A lysine on a helix of the target, a bacterial aminotransferase or a domain of one, lay at the centre of the site, held between acidic and aliphatic side chains of an antibody Fv. All structures and effects described here were computed, with each mutant judged from its modelled interface and none tested in an assay.

Target sequence: MLSNLALLDQFFEQYASLFSWVRPQGGCVGFPKLLTGELIDDFTKELVHEEGVLLMPGSIYKNTNNHFRIGFGRKNMPEALKRLERFMKRKHG

Starting Fv: VH: QVQLVQSGAEVKKPGASVKVSCKASGYTGTLPDAHWVRQAPGQGLEWMGETSWLLDVTTYNEKFKGKATMTRDTSTSTAYMELSSLRSEDTAVYYCTIEKFLTTGLVYWGQGTLVTVSS VL: DIVMTQTPLSLSVTPGQPASISCRSSQSVLGTSGYNFLEWYLQKPGQSPKLLIYKASNRESGVPDRFSGSGSGTDFTLKISRVEAEDVGVYYCFQSFQLPLTFGQGTKLEIK

Numbering is sequential along each chain. Antibody residues are marked heavy-chain or light-chain, and all others belong to the target. The central lysine, Lys82, shared its helix with Glu85, Arg86, Lys89 and Arg90, giving a largely basic face. Leu7, Phe11 and Leu81 formed a hydrophobic patch beside the heavy chain, while His49 and Glu50 lay toward the light chain. Each mutant was made from the running best, initially the starting Fv.

## Mutant 1

Heavy-chain L55Y and T59N with light-chain L99Y were predicted to be neutral. Heavy-chain Tyr55 kept the leucine's contacts with Leu81 and Lys82, reached Leu7 and hydrogen-bonded to Glu85, while light-chain Tyr99 lay against Arg83 and Arg86. Losses elsewhere, including the salt bridge from heavy-chain Glu50 to Arg86, may have offset these gains. The starting Fv was retained.

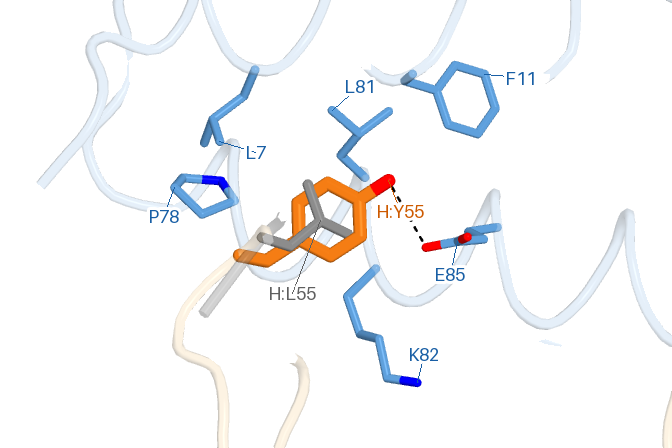
Heavy-chain L55Y near Leu7, Leu81, Lys82 and Glu85, with the old side chain gray, the new one orange and target residues blue. Only one of the repeated predictions is pictured each time, with dashes for its possible hydrogen bonds; the description keeps to bonds found in a majority of the models.

## Mutant 2

Heavy-chain D33E with light-chain S33T and F97V was predicted to be strongly deleterious and was discarded. Heavy-chain Asp33 had formed salt bridges with Lys82 and Lys89, light-chain Ser33 had hydrogen-bonded to the Arg90 backbone, and light-chain Phe97 had grazed Arg90. The mutant could not be placed reliably on the target, leaving the cause unresolved.

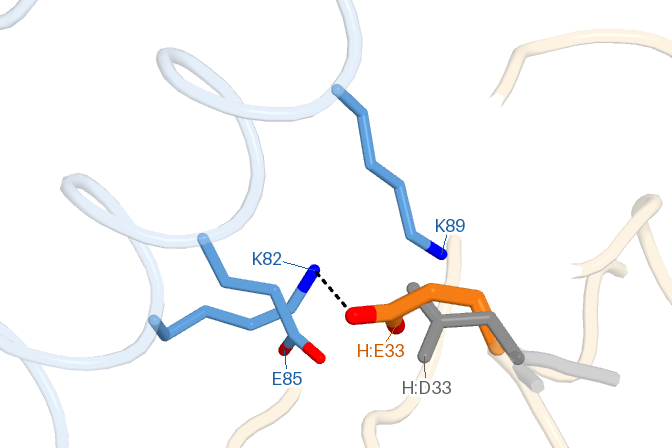
Heavy-chain D33E beside Lys82, Glu85 and Lys89.

## Mutant 3

Combining heavy-chain D33F with light-chain S96A and F97W was predicted to be beneficial, and this mutant became the running best. Heavy-chain Phe33 gave up the aspartate's salt bridges but removed a negative charge near Glu85, and it rested against Lys82, Glu85, Arg86 and Lys89. The methylene groups of such charged residues can offer a ring a nonpolar surface. In CDR-L3, the backbone of light-chain Ala96 hydrogen-bonded to Arg90, and light-chain Trp97 contacted Glu50 and Arg90 while its backbone bonded to Arg86. The individual contributions could not be separated.

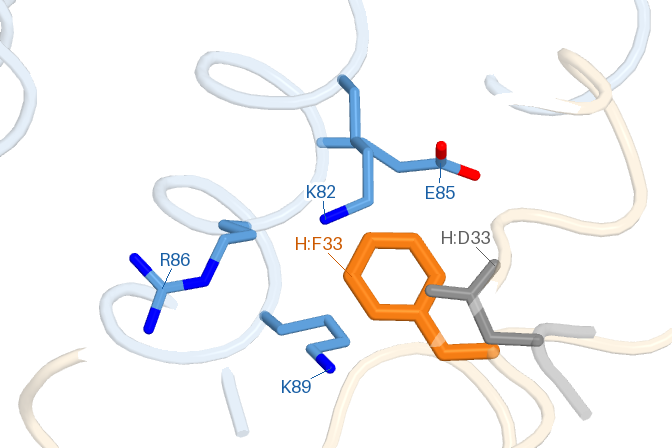
Heavy-chain D33F among Lys82, Glu85, Arg86 and Lys89.

## Mutant 4

For heavy-chain F33D and L102M with light-chain Y35N, the predicted effect was neutral, so the running best stood. The restored aspartate regained its salt bridges to Lys82 and Lys89, along with its proximity to Glu85. Heavy-chain Met102 stayed against Tyr15 but lacked the backbone bond to Gly93, and light-chain Asn35 lost only marginal contacts. In this combination, the phenylalanine appeared dispensable.

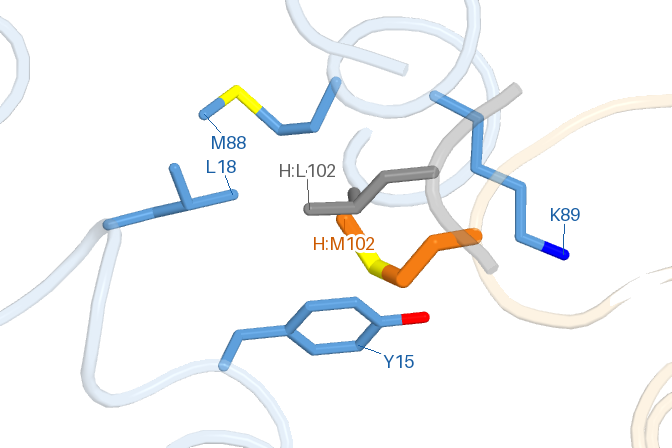
Heavy-chain L102M with Tyr15, Leu18, Met88 and Lys89.

## Mutant 5

Heavy-chain E50Q and T103D with light-chain K55H were predicted to be severely deleterious and were not kept. No dependable model of the complex emerged. Heavy-chain Glu50 had paired with Lys82 and Arg86, so losing its charge was a plausible cause. However, light-chain Lys55 had bonded to the Gly93 backbone and heavy-chain Thr103 had brushed Lys89 and Gly93, so disruption there was also possible.

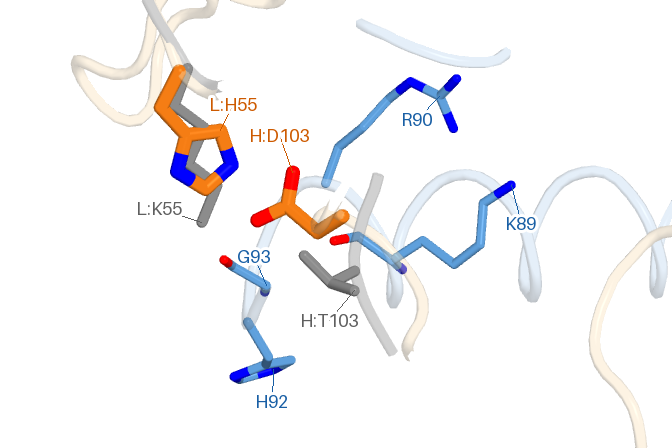
Heavy-chain T103D and light-chain K55H, overlaid on the earlier design's pose, near Lys89, Arg90, His92 and Gly93.

## Mutant 6

The heavy-chain pair L54V and L102R was predicted to be beneficial and was carried forward. Heavy-chain Val54 met Gln10, Phe11 and Gln14 as the leucine had, while heavy-chain Arg102 kept the backbone bond to Gly93 and left Tyr15. Elsewhere, heavy-chain Leu55 reached Phe11, and Arg90 gained a hydrogen bond with light-chain Trp97 while losing one with light-chain Ser33. These small shifts did not clearly explain the gain.

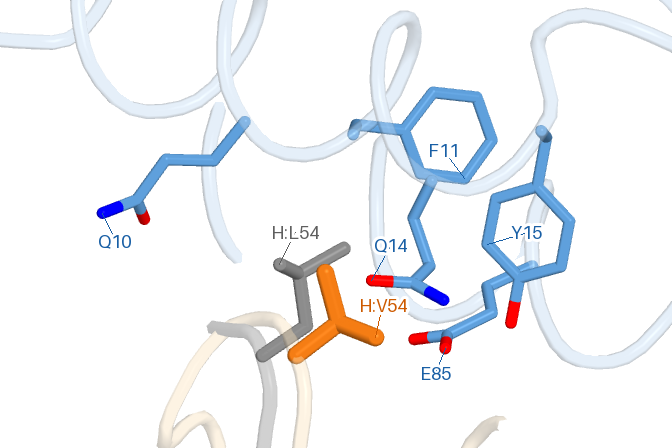
Heavy-chain L54V beside Gln10, Phe11 and Gln14.

## Mutant 7

Heavy-chain V54L with light-chain Q98R and L99Y had a beneficial predicted effect, yielding a new running best. Light-chain Arg98 hydrogen-bonded to the backbone of His49 and Glu50, whereas the glutamine had only skimmed Arg86. Arginine's length and hydrogen-bond donors suit it to reaching backbone carbonyls. Light-chain Tyr99 kept the leucine's contact with Arg86, extended to Arg83 and hydrogen-bonded to Lys82 and Arg86. Heavy-chain Leu54 exchanged Phe11 for Glu85, and heavy-chain Glu50 lost its bridge to Arg86. The new CDR-L3 bonds may have driven the gain, although the same tyrosine had been part of neutral mutant 1.

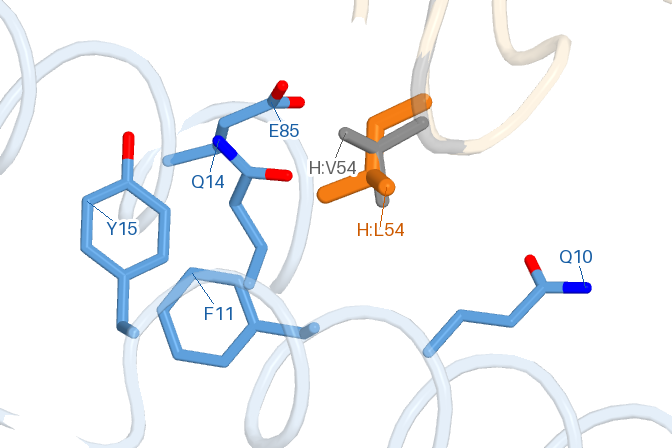
Heavy-chain V54L with Gln10, Phe11, Gln14 and Glu85.

## Mutant 8

Heavy-chain T59G and light-chain S33G were together predicted to be deleterious, and neither was adopted. Heavy-chain Thr59 had hydrogen-bonded to Lys82, and the backbone of light-chain Ser33 to Glu50. Both bonds disappeared, as did that between light-chain Tyr99 and Arg86. Besides removing side chains, the glycines may have loosened the loops.

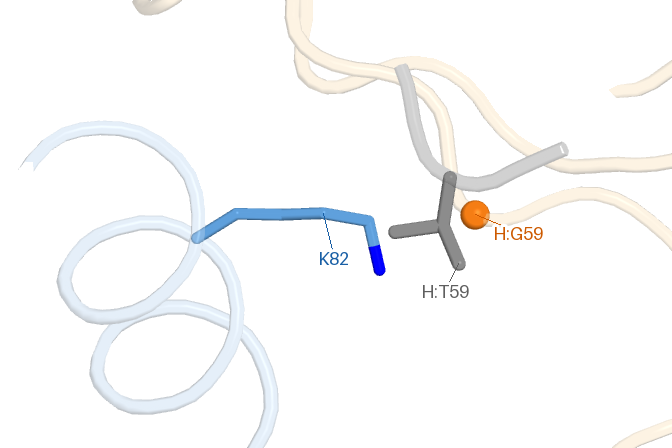
Heavy-chain T59G next to Lys82.

## Mutant 9

With heavy-chain T51S and F101W and light-chain F37Y, the prediction was neutral and the running best was unchanged. Heavy-chain Trp101 made fuller contact with Lys89 and reached Gly93, but light-chain Ala96 lost its backbone bond to Arg86. The other mutations preserved existing contacts, with heavy-chain Ser51 at the fringe of Lys82 and light-chain Tyr37 against Arg90.

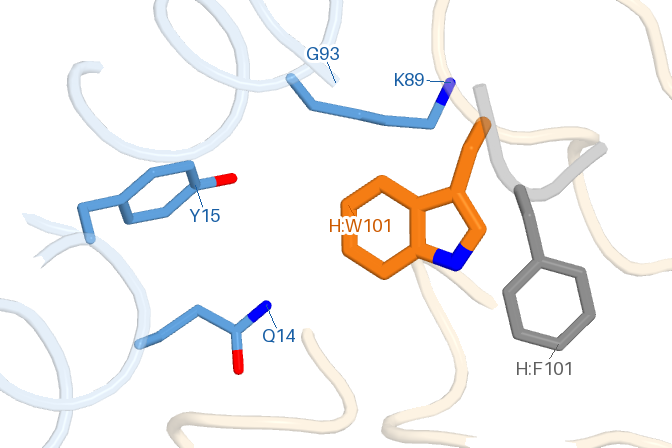
Heavy-chain F101W with Gln14, Tyr15, Lys89 and Gly93.

## Mutant 10

Heavy-chain T51V, L55R and V57A were predicted to be strongly deleterious and were dropped. Heavy-chain Leu55 had nestled against Leu7, Leu81 and Lys82, and heavy-chain Val57 against Pro78 and Lys82, whereas heavy-chain Thr51 had made little contact. The mutant's placement was uncertain, but a positive charge between the hydrophobic patch and Lys82, with a shortened side chain nearby, could have disrupted this packing.

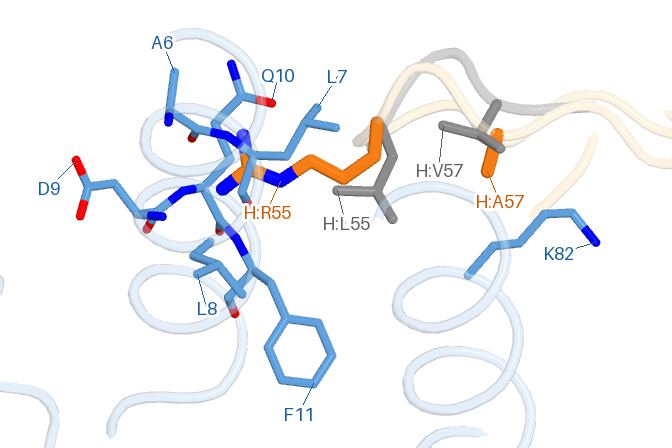
Heavy-chain L55R and V57A, superimposed on the earlier design's pose, near Leu7, Gln10, Phe11 and Lys82.

## Mutant 11

Heavy-chain F33D and T104V were predicted to be highly deleterious, leaving the running best in place. Heavy-chain Val104 still met Arg90. Heavy-chain Asp33 replaced the ring's broad packing with a bridge to Lys89 and a like charge near Glu85. Unlike in mutant 4, it did not pair with Lys82, which may explain the different outcome, although an effect of the valine could not be excluded.

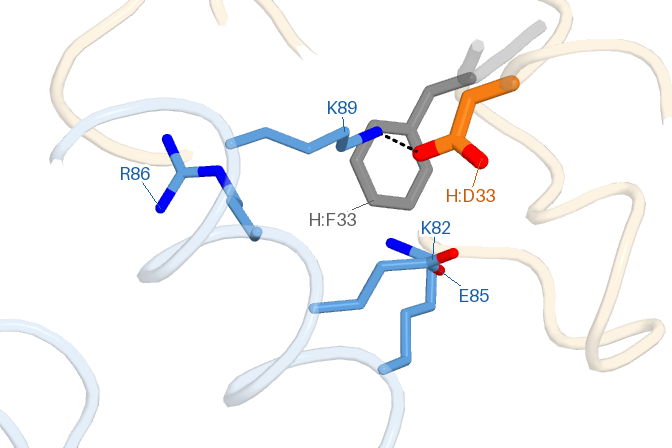
Heavy-chain F33D among Lys82, Glu85, Arg86 and Lys89.

## Mutant 12

Heavy-chain V57Q with light-chain T32G and W97N was predicted to be deleterious and was set aside. Heavy-chain Gln57 retained Pro78 and Lys82 and added Glu79. Light-chain Gly32 lost the threonine's contact with His49 and its side-chain bond to Glu50, while light-chain Asn97 no longer covered Glu50 and moved its backbone bond from Arg86 to Arg90. Reduced contact around Glu50 may have outweighed new salt bridges to Arg86.

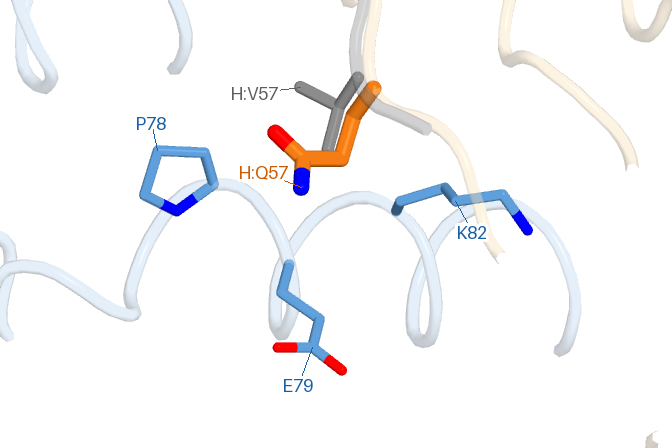
Heavy-chain V57Q beside Pro78, Glu79 and Lys82.

## Mutant 13

For heavy-chain F33N and F101L with light-chain L101F, a strongly deleterious effect was predicted, and none was retained. Heavy-chain Asn33 offered only a hydrogen bond to Lys89 in place of the ring's packing, and heavy-chain Leu101 lost a faint contact with that lysine. Light-chain Phe101 pressed more closely on Arg86, but light-chain Ala96 and Trp97 lost their backbone bonds to it, perhaps through crowding.

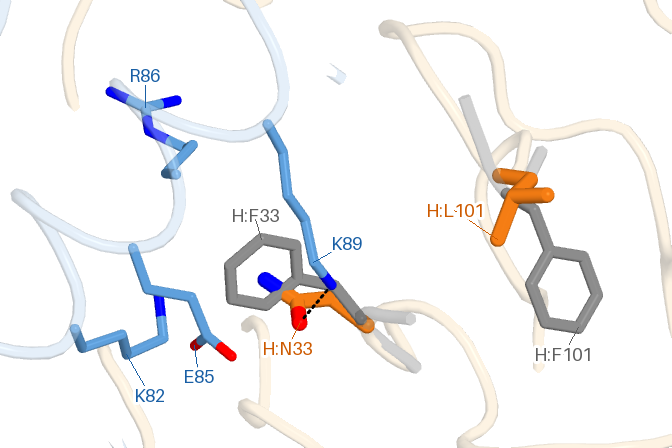
Heavy-chain F33N and F101L with Lys82, Glu85, Arg86 and Lys89.

## Mutant 14

Heavy-chain L54F with light-chain A96L and R98Y was predicted to be severely deleterious and was not carried forward. Light-chain Tyr98 made no persistent contact, forfeiting the arginine's bonds to His49 and Glu50, and light-chain Leu96 kept its backbone bond to Arg90 but not to Arg86. Heavy-chain Phe54 traded Glu85 for Phe11, while heavy-chain Leu55 left Leu7. Any of these losses could have contributed.

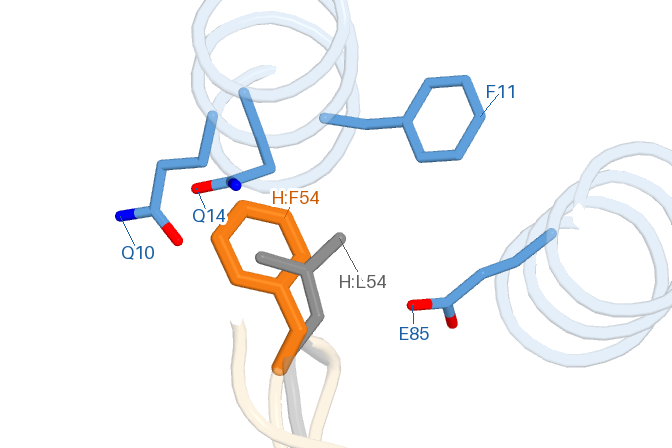
Heavy-chain L54F near Gln10, Phe11, Gln14 and Glu85.

## Mutant 15

Heavy-chain F33E and L55D with light-chain F37K were predicted to be strongly deleterious and were discarded. Each put a charge where a nonpolar side chain had rested: heavy-chain Phe33 beside Glu85, heavy-chain Leu55 on Leu7 and Leu81, and light-chain Phe37 on Arg90. Repulsion and lost packing were plausible causes, but the complex could not be modelled with confidence.

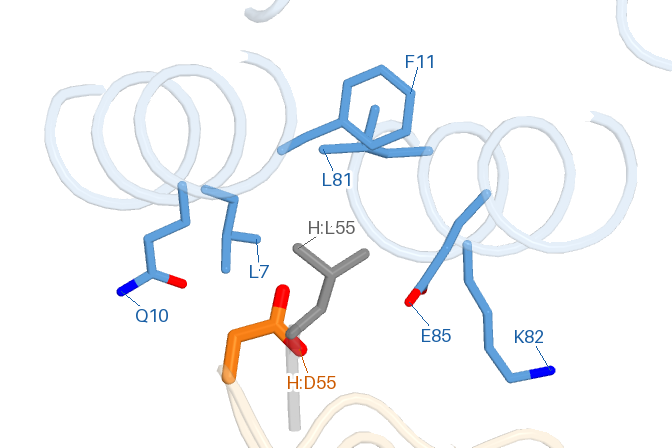
Heavy-chain L55D, overlaid on the earlier design's pose, with Leu7, Phe11, Leu81, Lys82 and Glu85.

## Final design and preferences of the site

Mutant 7 was the best design overall. It was predicted to be far better than the starting Fv, although its interface was modelled with only moderate confidence. It carried heavy-chain D33F and L102R and light-chain S96A, F97W, Q98R and L99Y.

Final Fv: VH: QVQLVQSGAEVKKPGASVKVSCKASGYTGTLPFAHWVRQAPGQGLEWMGETSWLLDVTTYNEKFKGKATMTRDTSTSTAYMELSSLRSEDTAVYYCTIEKFRTTGLVYWGQGTLVTVSS VL: DIVMTQTPLSLSVTPGQPASISCRSSQSVLGTSGYNFLEWYLQKPGQSPKLLIYKASNRESGVPDRFSGSGSGTDFTLKISRVEAEDVGVYYCFQAWRYPLTFGQGTKLEIK

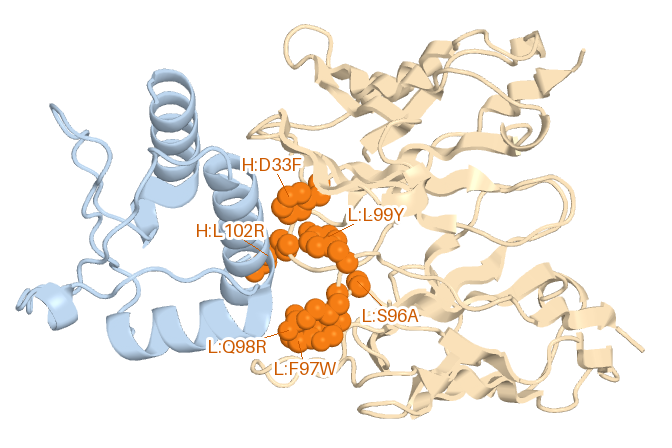
The whole final complex, with the target pale blue, the Fv pale orange and side chains that differ from the start as orange spheres.

The predictions favored covering the basic helix with aromatic side chains while retaining selected acidic partners. Heavy-chain Phe33 spanned Lys82 to Lys89, light-chain Tyr99 lay on Arg83 and Arg86, and light-chain Phe37, where tyrosine appeared tolerated, met Arg90. Heavy-chain Glu50 and Glu99 paired with Lys82 and Lys89, respectively, and heavy-chain Thr59 added a hydrogen bond to Lys82. On one flank, the favored design placed nonpolar heavy-chain Leu55 and Val57 against Leu7, Leu81 and Pro78. On the other, it engaged His49 and Glu50 through the hydroxyl of light-chain Thr32, the ring of light-chain Trp97 and the long donor side chain of light-chain Arg98.

The predictions disfavored combinations that put a charge at heavy-chain position 55, neutralized heavy-chain Glu50, introduced glycine at hydrogen-bonding positions or stripped contacts from His49 and Glu50 of the target. Polar replacements for heavy-chain Phe33 accompanied large predicted losses, except when aspartate bridged both Lys82 and Lys89. Because every mutant carried more than one mutation, these preferences remained inferences about individual positions.